Side-chain replacements in a nanobody against a Pseudoalteromonas protein

This site asks a binder to cover aromatic and aliphatic side chains on beta strands while also satisfying the amides, backbone groups and lysines of the adjoining loops. Burying the nonpolar surface is favorable, but polar groups that lose their water need new partners. The target is the Up-regulated in Daf-2 domain-containing protein from Pseudoalteromonas, and the binder is a 114-residue nanobody. All structures and binding effects here are computed, not measured.

Target sequence: MSKGNLNVSITNLTGETIYDVSFLHNYKNDAYNEGRTATIEKGETIGVGEVTFWTESENDAANFWWVQFEHFETYYASQLGKFNCELTIDDKTSDGAVRIIVTLDEMTVTPPVSDPKSTKIKATKR

Starting nanobody: QVQLQESGGGLVQAGGSLRLSCAASGSISSDDEMGWYRQAPGKQREFVAISTDTVPYVAGSVKGRFTISRDNAKNTVYLQMNSLEPEDTAVYYCNVITEEGFYWGQGTQVTVSA

Modelled complex:
Amino acid sequence: MSKGNLNVSITNLTGETIYDVSFLHNYKNDAYNEGRTATIEKGETIGVGEVTFWTESENDAANFWWVQFEHFETYYASQLGKFNCELTIDDKTSDGAVRIIVTLDEMTVTPPVSDPKSTKIKATKR
Amino acid sequence: QVQLQESGGGLVQAGGSLRLSCAASGSISSDDEMGWYRQAPGKQREFVAISTDTVPYVAGSVKGRFTISRDNAKNTVYLQMNSLEPEDTAVYYCNVITEEGFYWGQGTQVTVSA
Repeated sequence: MSKGNLNVSITNLTGETIYDVSFLHNYKNDAYNEGRTATIEKGETIGVGEVTFWTESENDAANFWWVQFEHFETYYASQLGKFNCELTIDDKTSDGAVRIIVTLDEMTVTPPVSDPKSTKIKATKR
Repeated sequence: QVQLQESGGGLVQAGGSLRLSCAASGSISSDDEMGWYRQAPGKQREFVAISTDTVPYVAGSVKGRFTISRDNAKNTVYLQMNSLEPEDTAVYYCNVITEEGFYWGQGTQVTVSA
């Protein structure tokens, strides 16, 4: 088991400016990484922080990801416990970063080497 | 399809504690994620806490003071708020995220006086 650390960015492909943007990353159900930014304009990519994780051969479902944001008093969020996108030793040793890509109905997490994974974003208006 | 009812808000002096509850009814299961947001006067609603079927998480601004827990048999989520500060004054909204949607409760007012 060895420790990795990767920078994280969010790319806004919703077609609109989004506000109060946060991500969470949960490793092995007891460690969190988080990042926030007030605004991402449409088409922009903003660095939002970094994630720390460990690489083990024994646990395939260790990296869980979540995003939330607001647009025009509509609130958007994915499901944290249902969505896993693994980070591997190849990701750890790369020079790349994790890219989170959001639309109004989907978050895609793209590690620098490993395959991307996507999940649905749910919306509600207050 | 999901109804949420918050309770437990009120007025408390700084340093005090409150426990909020939120009961869910309708199409909900233990796999659905329940949580809390809050909205202070003149501010946007902000994330406070989320409970999954595996691990609870609270936002960094309240870590160490707030705890989220869940009773799946009652489909109820709790927010234990300790060491309350005037800056915690807000309407607290319960939410649930299911495969079908994202749902809010009506909110409960928490007021922390100096």

Numbering is sequential along each chain and follows no antibody scheme. Each variant is compared with the parent sequence, meaning the best design up to that point.

Once Asp31Gln and Ile97Asn are in the sequence, predicted affinity is far lower. In the parent, Asp31 in CDR1 forms a salt bridge with target Lys82, and Ile97 in CDR3 lies against target Gln79 and Lys122. The variant has no reliable bound structure. Losing either the charge or the nonpolar surface could be responsible, and the starting sequence stays.

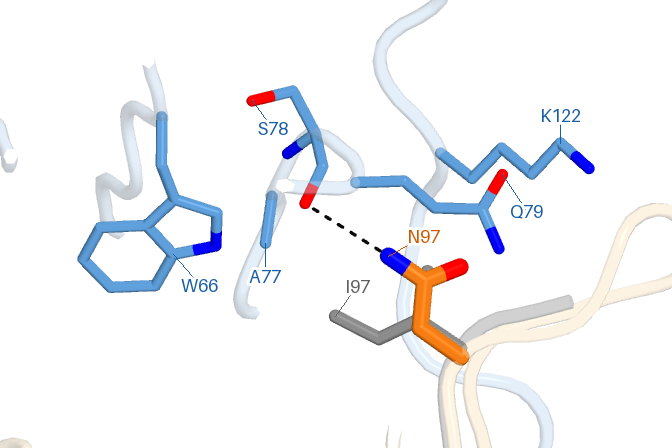
Ile97Asn, with the old side chain gray, the new one orange, and target residues including Trp66, Gln79 and Lys122 blue. Each close-up shows one of several predicted models, with close polar atoms joined by dashes; the text goes by what most predictions agree on, which may be fewer bonds.

If you make Tyr57Phe and Phe102Gln, modelled binding goes down sharply. Binder Tyr57 in CDR2 touches target Leu24 and Tyr32 and hydrogen-bonds to Glu34, while binder Phe102 in CDR3 sits against two target segments, Tyr75 to Ala77 and Lys122 to Thr124. The variant cannot be placed with confidence. It lacks the tyrosine hydroxyl and puts a polar amide where a ring made broad contact, and either change could be costly.

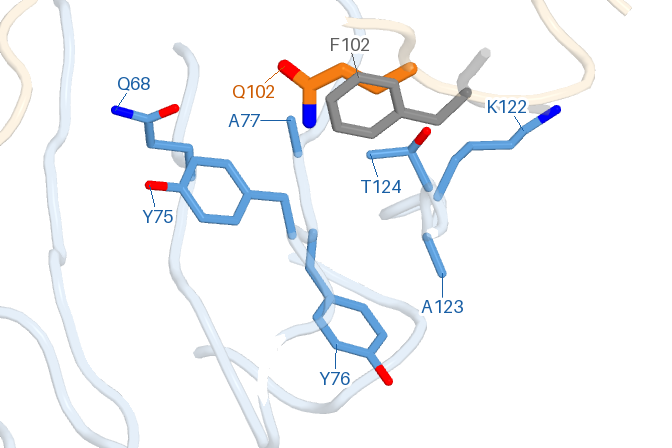
Phe102Gln beside target Tyr75 to Ala77 and Lys122 to Thr124.

Given Glu33Asp and Tyr57Asn, computed binding rises. Asp33 in CDR1 does what the glutamate did, resting against target Gln79 and Leu80 and hydrogen-bonding to the backbone of Leu80 and Gly81. Its neighbor, binder Asp32, gains a hydrogen bond to target Gln79. Binder Asn57 has no persistent partner in this model, so the tyrosine's contacts appear dispensable. The shorter acid may hold the loop at a lower cost in flexibility, but the two effects are not separated. Both replacements enter the parent sequence.

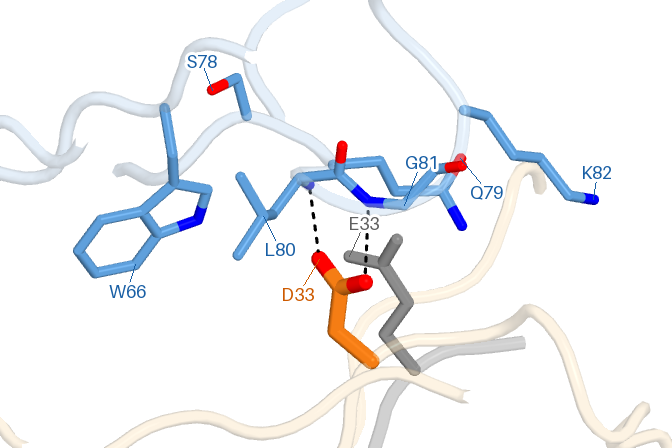
Glu33Asp with target Gln79, Leu80 and Gly81.

The binder with Asp33Ser and Phe102Leu should, by prediction, bind far less avidly than the parent sequence. No dependable complex emerges. Serine removes the carboxylate facing the backbone of target Leu80 and Gly81, and leucine offers less surface than phenylalanine to the patch around target Tyr75. Neither is kept.

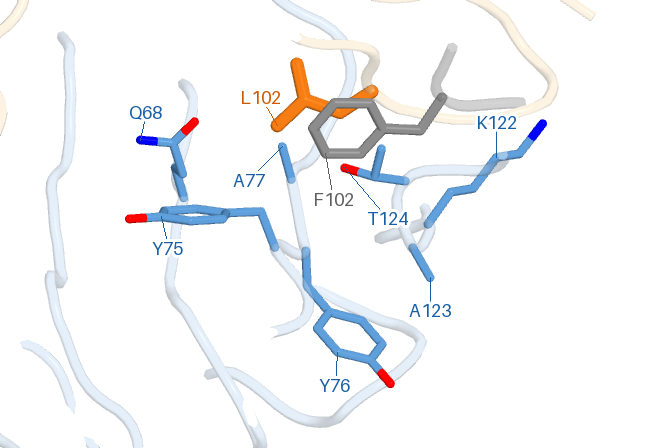
Phe102Leu with target Tyr75, Ala77, Lys122 and Thr124.

With Asp32Trp and Glu99Asn in the sequence, affinity is expected to be much lower. In the parent, binder Asp32 hydrogen-bonds to target Gln79, while Glu99 in CDR3 pairs with target Lys82 and makes a backbone hydrogen bond with target Lys122. The variant's binding mode is uncertain, but removing two acids near these lysines plausibly weakens the attraction, and the indole may be hard to accommodate.

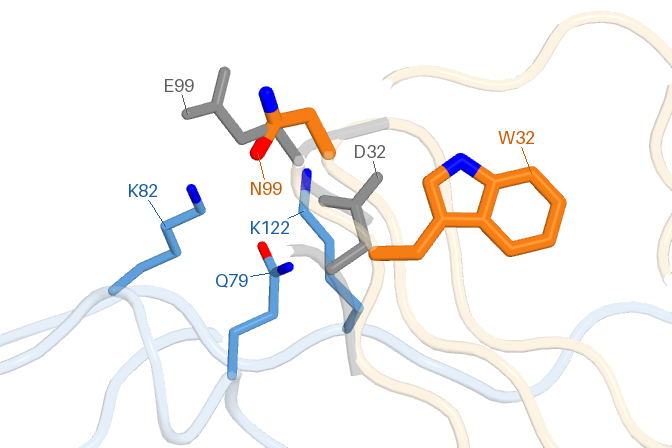
Glu99Asn and Asp32Trp with target Gln79, Lys82 and Lys122.

Make Val55His, Glu99Tyr and Phe102Leu, and predicted binding goes far down. Val55 in CDR2 touches target Asn26 in the parent, and histidine is larger and more polar. Tyrosine cannot reproduce the salt bridge to target Lys82, and leucine removes the ring beside target Tyr75. With no trustworthy structure, the loss cannot be divided among the three.

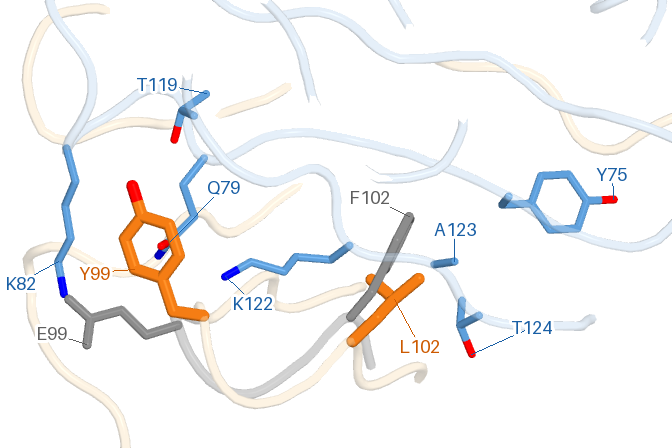
Phe102Leu and Glu99Tyr, overlaid on the parent's pose, with target Tyr75, Lys82 and Lys122.

Modelled binding, given Asp33Tyr, Glu99Asp and Phe102Ser, drops steeply. The charge at binder position 99 survives, yet the variant finds no convincing placement. A phenol replaces the small acid against target Leu80 and Gly81, and serine probably leaves much of the surface around target Tyr75 and Ala123 uncovered. This says little about Glu99Asp alone.

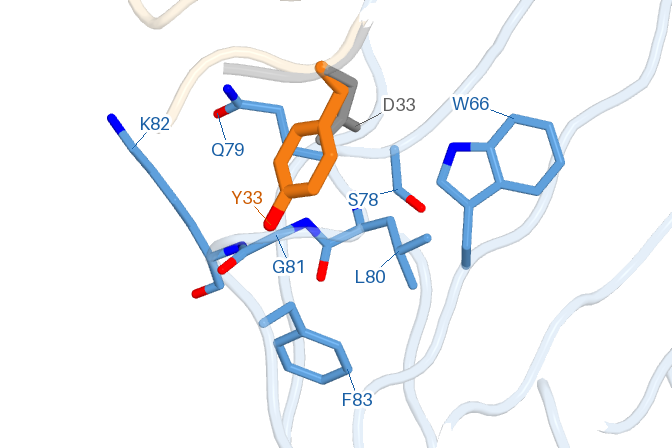
Asp33Tyr, superposed on the parent's pose, with target Trp66 and Ser78 to Phe83.

The variant with Asp33Trp and Val55Arg is predicted to bind far less avidly than its parent. Its contacts cannot be read reliably. Tryptophan cannot accept backbone hydrogen bonds as aspartate does and may crowd the target's Leu80 loop, while arginine brings a long cation to a small contact with target Asn26. The parent sequence stands.

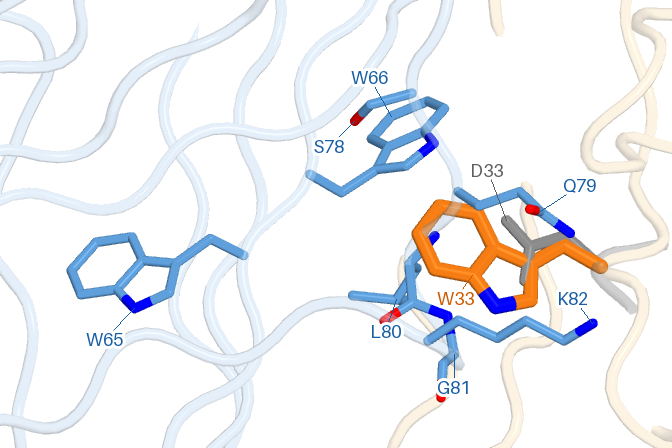
Asp33Trp, placed in the parent's pose, with target Trp66, Gln79, Leu80 and Gly81.

Once Asp33Glu and Ile97Arg are in place, computed affinity is far lower. There is no well-defined complex, but glutamate at binder position 33 was accommodated in the starting design, so suspicion falls more on the arginine. Binder Ile97 lies against target Gln79 and Lys122, where a longer, positive side chain could meet both crowding and repulsion.

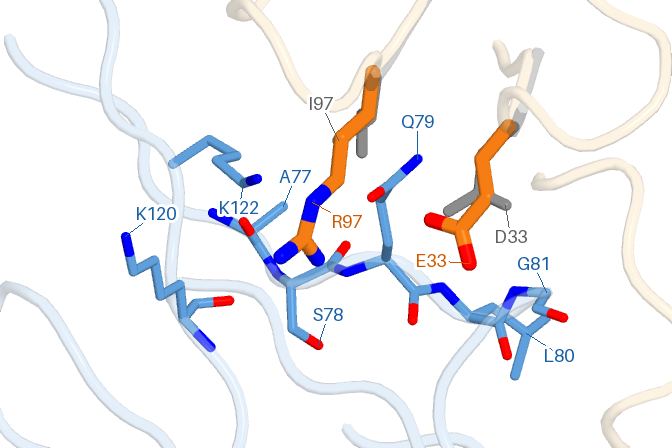
Ile97Arg and Asp33Glu, overlaid on the parent's pose, with target Gln79, Leu80 and Lys122.

If you make Val55Leu, Glu99Asp and Phe102Ile, predicted binding goes up. Binder Asp99 keeps the salt bridge to target Lys82 and the backbone bond with Lys122, and adds a hydrogen bond to target Gln79 as binder Asp32 gives up its own. Binder Ile102 still covers target Tyr75 and Lys122 to Thr124, so an aromatic ring is not required. Binder Leu55 meets target Asn29, where valine met Asn26. The added polar contact may help, though no single replacement is isolated. All three are carried forward.

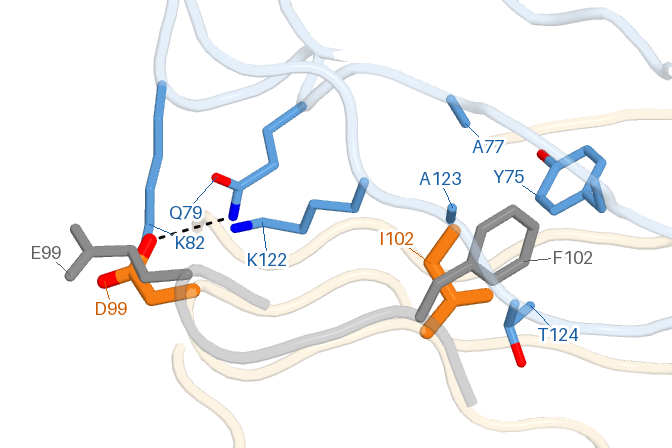
Phe102Ile and Glu99Asp with target Tyr75, Gln79, Lys82 and Lys122.

Given Thr52Glu and Asp99His, computed binding drops a long way. Thr52 in CDR2 sits against target Gly81 and hydrogen-bonds to its backbone, a close approach that may leave no room for glutamate. Histidine, mostly neutral, is a poor substitute for the acid facing target Lys82. Both explanations rest on the parent's structure, because the variant's is unresolved.

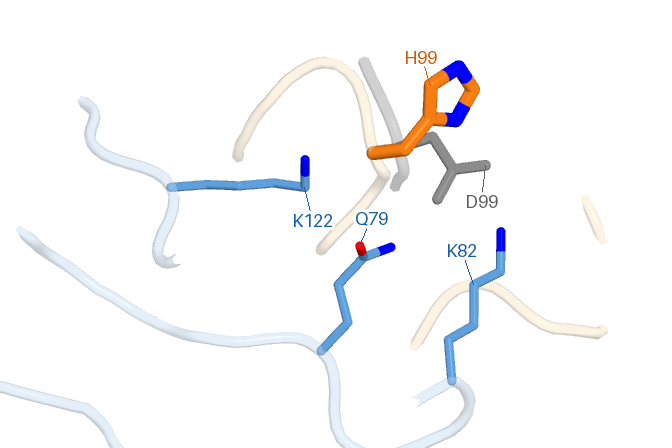
Asp99His, superposed on the parent's pose, with target Gln79, Lys82 and Lys122.

The binder with Pro56Lys and Glu100Tyr is expected to bind more avidly than the parent sequence. Lys56 in CDR2 only grazes target Tyr32, as the proline did. Tyr100 in CDR3 brushes target Lys125, whereas the glutamate had no lasting contact. These interactions hardly explain the gain. The loops may settle differently, since binder Ile50 and Thr52 now lie against target Leu80, although some polar contacts are lost. Both replacements join the parent sequence.

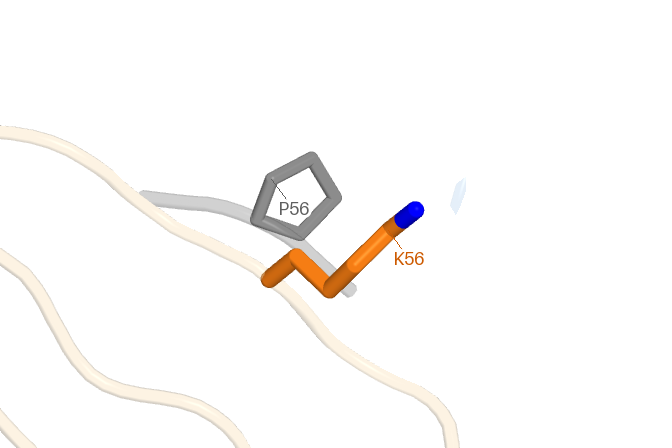
Pro56Lys, with no target residue near enough to be drawn.

With Ile97Leu and Asp99Gly in the sequence, predicted affinity is much lower. Binder Ile97 by now fits against target Trp66, Gln79 and Lys122, and leucine keeps its volume but moves the branch. Glycine removes the side chain that engages target Gln79 and Lys82, and may loosen CDR3. That is the larger chemical change, but the model offers no credible complex to check it against.

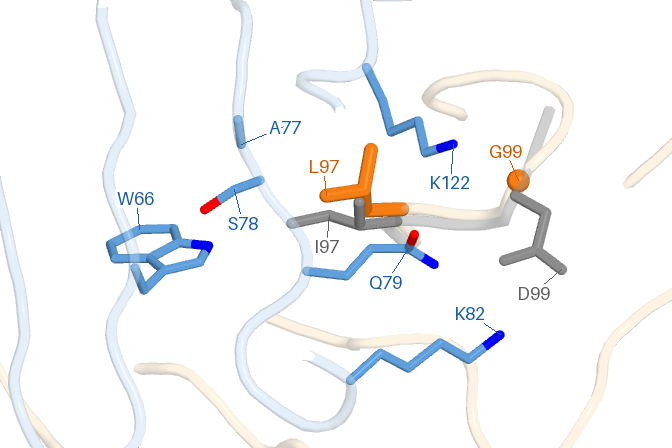
Ile97Leu and Asp99Gly, placed in the parent's pose, with target Trp66, Gln79, Lys82 and Lys122.

Make Thr54Ser, Leu55Thr and Asn57Val, all in CDR2, and modelled binding goes down. In the current parent, binder Leu55 reaches target Asn26, Asn29, Phe64 and Leu80, and binder Asn57 now touches target Leu24 and Tyr32 and hydrogen-bonds to Asn26. The new threonine retains only target Asn26, with a hydrogen bond, while the valine loses its predecessor's bond to that residue. Serine and valine pick up target Phe64 and Leu80 respectively, but framework Tyr37 loses target Gln68 and Tyr75. The redistributed contacts apparently fall short, and the parent stays.

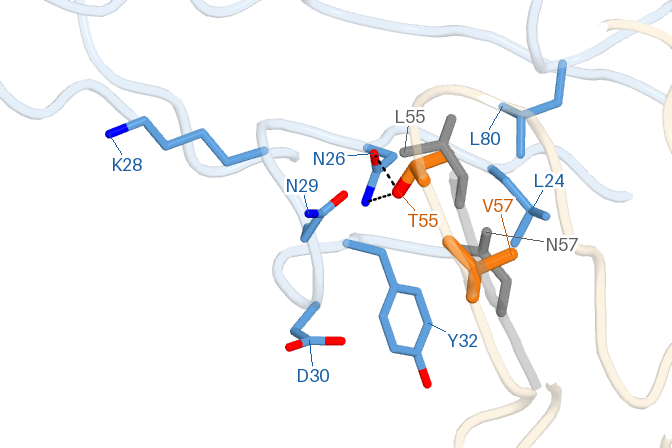
Leu55Thr and Asn57Val with target Leu24, Asn26, Asn29, Tyr32 and Leu80.

Predicted binding, given Lys56Ile and Gly101Ala, stays about level. Both original residues only skim the target. Binder Ile56 now leans on target Tyr32 and makes backbone hydrogen bonds with Asn26 and Asn29, and Ala101 in CDR3 meets target Lys125. Meanwhile framework Tyr37 and Phe47 lose contact with target Tyr75 and Trp66 respectively. Gains and losses seem to cancel, and the variant is not adopted.

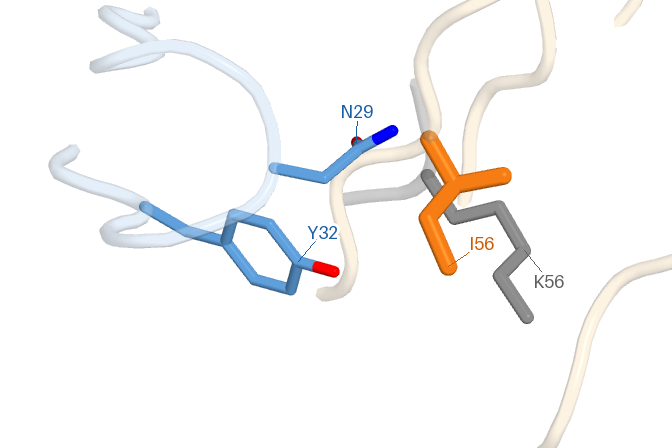
Lys56Ile with target Asn29 and Tyr32.

The variant with Thr52Ile and Thr54Asn is computed to bind far less avidly than the parent sequence. Local contacts do not explain it: binder Ile52 still touches target Leu80 and Gly81, and binder Asn54 remains at the fringe of target Asn29. Farther away, framework Tyr37 loses target Gln68, and framework Arg45 loses its backbone bond with target Tyr75 and approaches the like charge of target Arg126. The bulkier isoleucine may shift the whole nanobody.

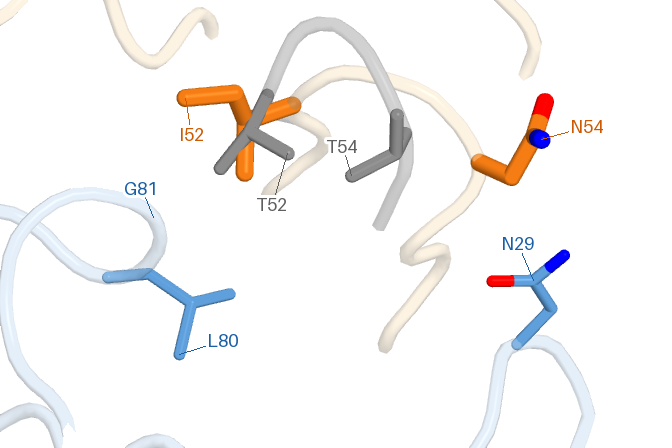
Thr52Ile and Thr54Asn with target Asn29, Leu80 and Gly81.

Once Thr52Ser and Lys56Glu are in the sequence, predicted affinity is essentially unchanged. Binder Ser52 keeps the contact with target Leu80 and hydrogen-bonds to the Gly81 backbone, suggesting that a small hydroxyl side chain suffices. Binder Glu56 only skirts target Asn29 and Tyr32, which may be why reversing the charge matters so little. The parent is retained.

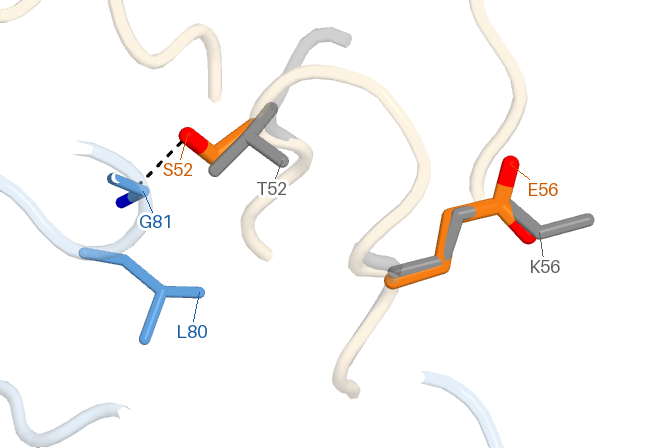
Thr52Ser and Lys56Glu with target Leu80 and Gly81.

The best design carries Glu33Asp, Val55Leu, Pro56Lys, Tyr57Asn, Glu99Asp, Glu100Tyr and Phe102Ile. It is predicted to bind far better than the starting nanobody, with a confidently modelled interface.

Final sequence: QVQLQESGGGLVQAGGSLRLSCAASGSISSDDDMGWYRQAPGKQREFVAISTDTLKNVAGSVKGRFTISRDNAKNTVYLQMNSLEPEDTAVYYCNVITDYGIYWGQGTQVTVSA

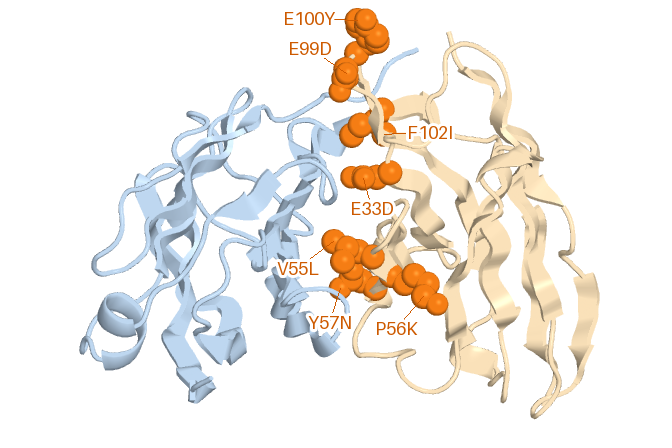
The final complex, with the target pale blue, the binder pale orange, and side chains that differ from the start as orange spheres.

The predictions favor a binder that holds the target's Gln79 to Lys82 loop with short acids: Asp33 for the backbone, and Asp99 for the glutamine and lysine. Every variant lacking an acid at either position fares far worse, though always alongside other replacements. Next to this loop they favor threonine or serine at binder position 52.

Around that polar center the preferred side chains are nonpolar. Binder Ile97 lies against target Trp66 and Lys122, binder Leu55 against target Phe64 and Leu80, and binder Ile102 against target Tyr76, Ala77 and Ala123. Binder Asn57 supplies a hydrogen bond to target Asn26, while binder position 56 tolerates quite different chemistries. The framework also carries part of the interface, with Tyr37, Arg45, Phe47 and Trp104 covering the surface around target Trp66, Gln68 and Tyr75.

On the same evidence, the changes to avoid are bulky rings at binder position 33, larger side chains at 52, polar or positive ones at 97, loss of charge at 99, polar ones at 102, and loop replacements that draw framework Tyr37 away from target Gln68.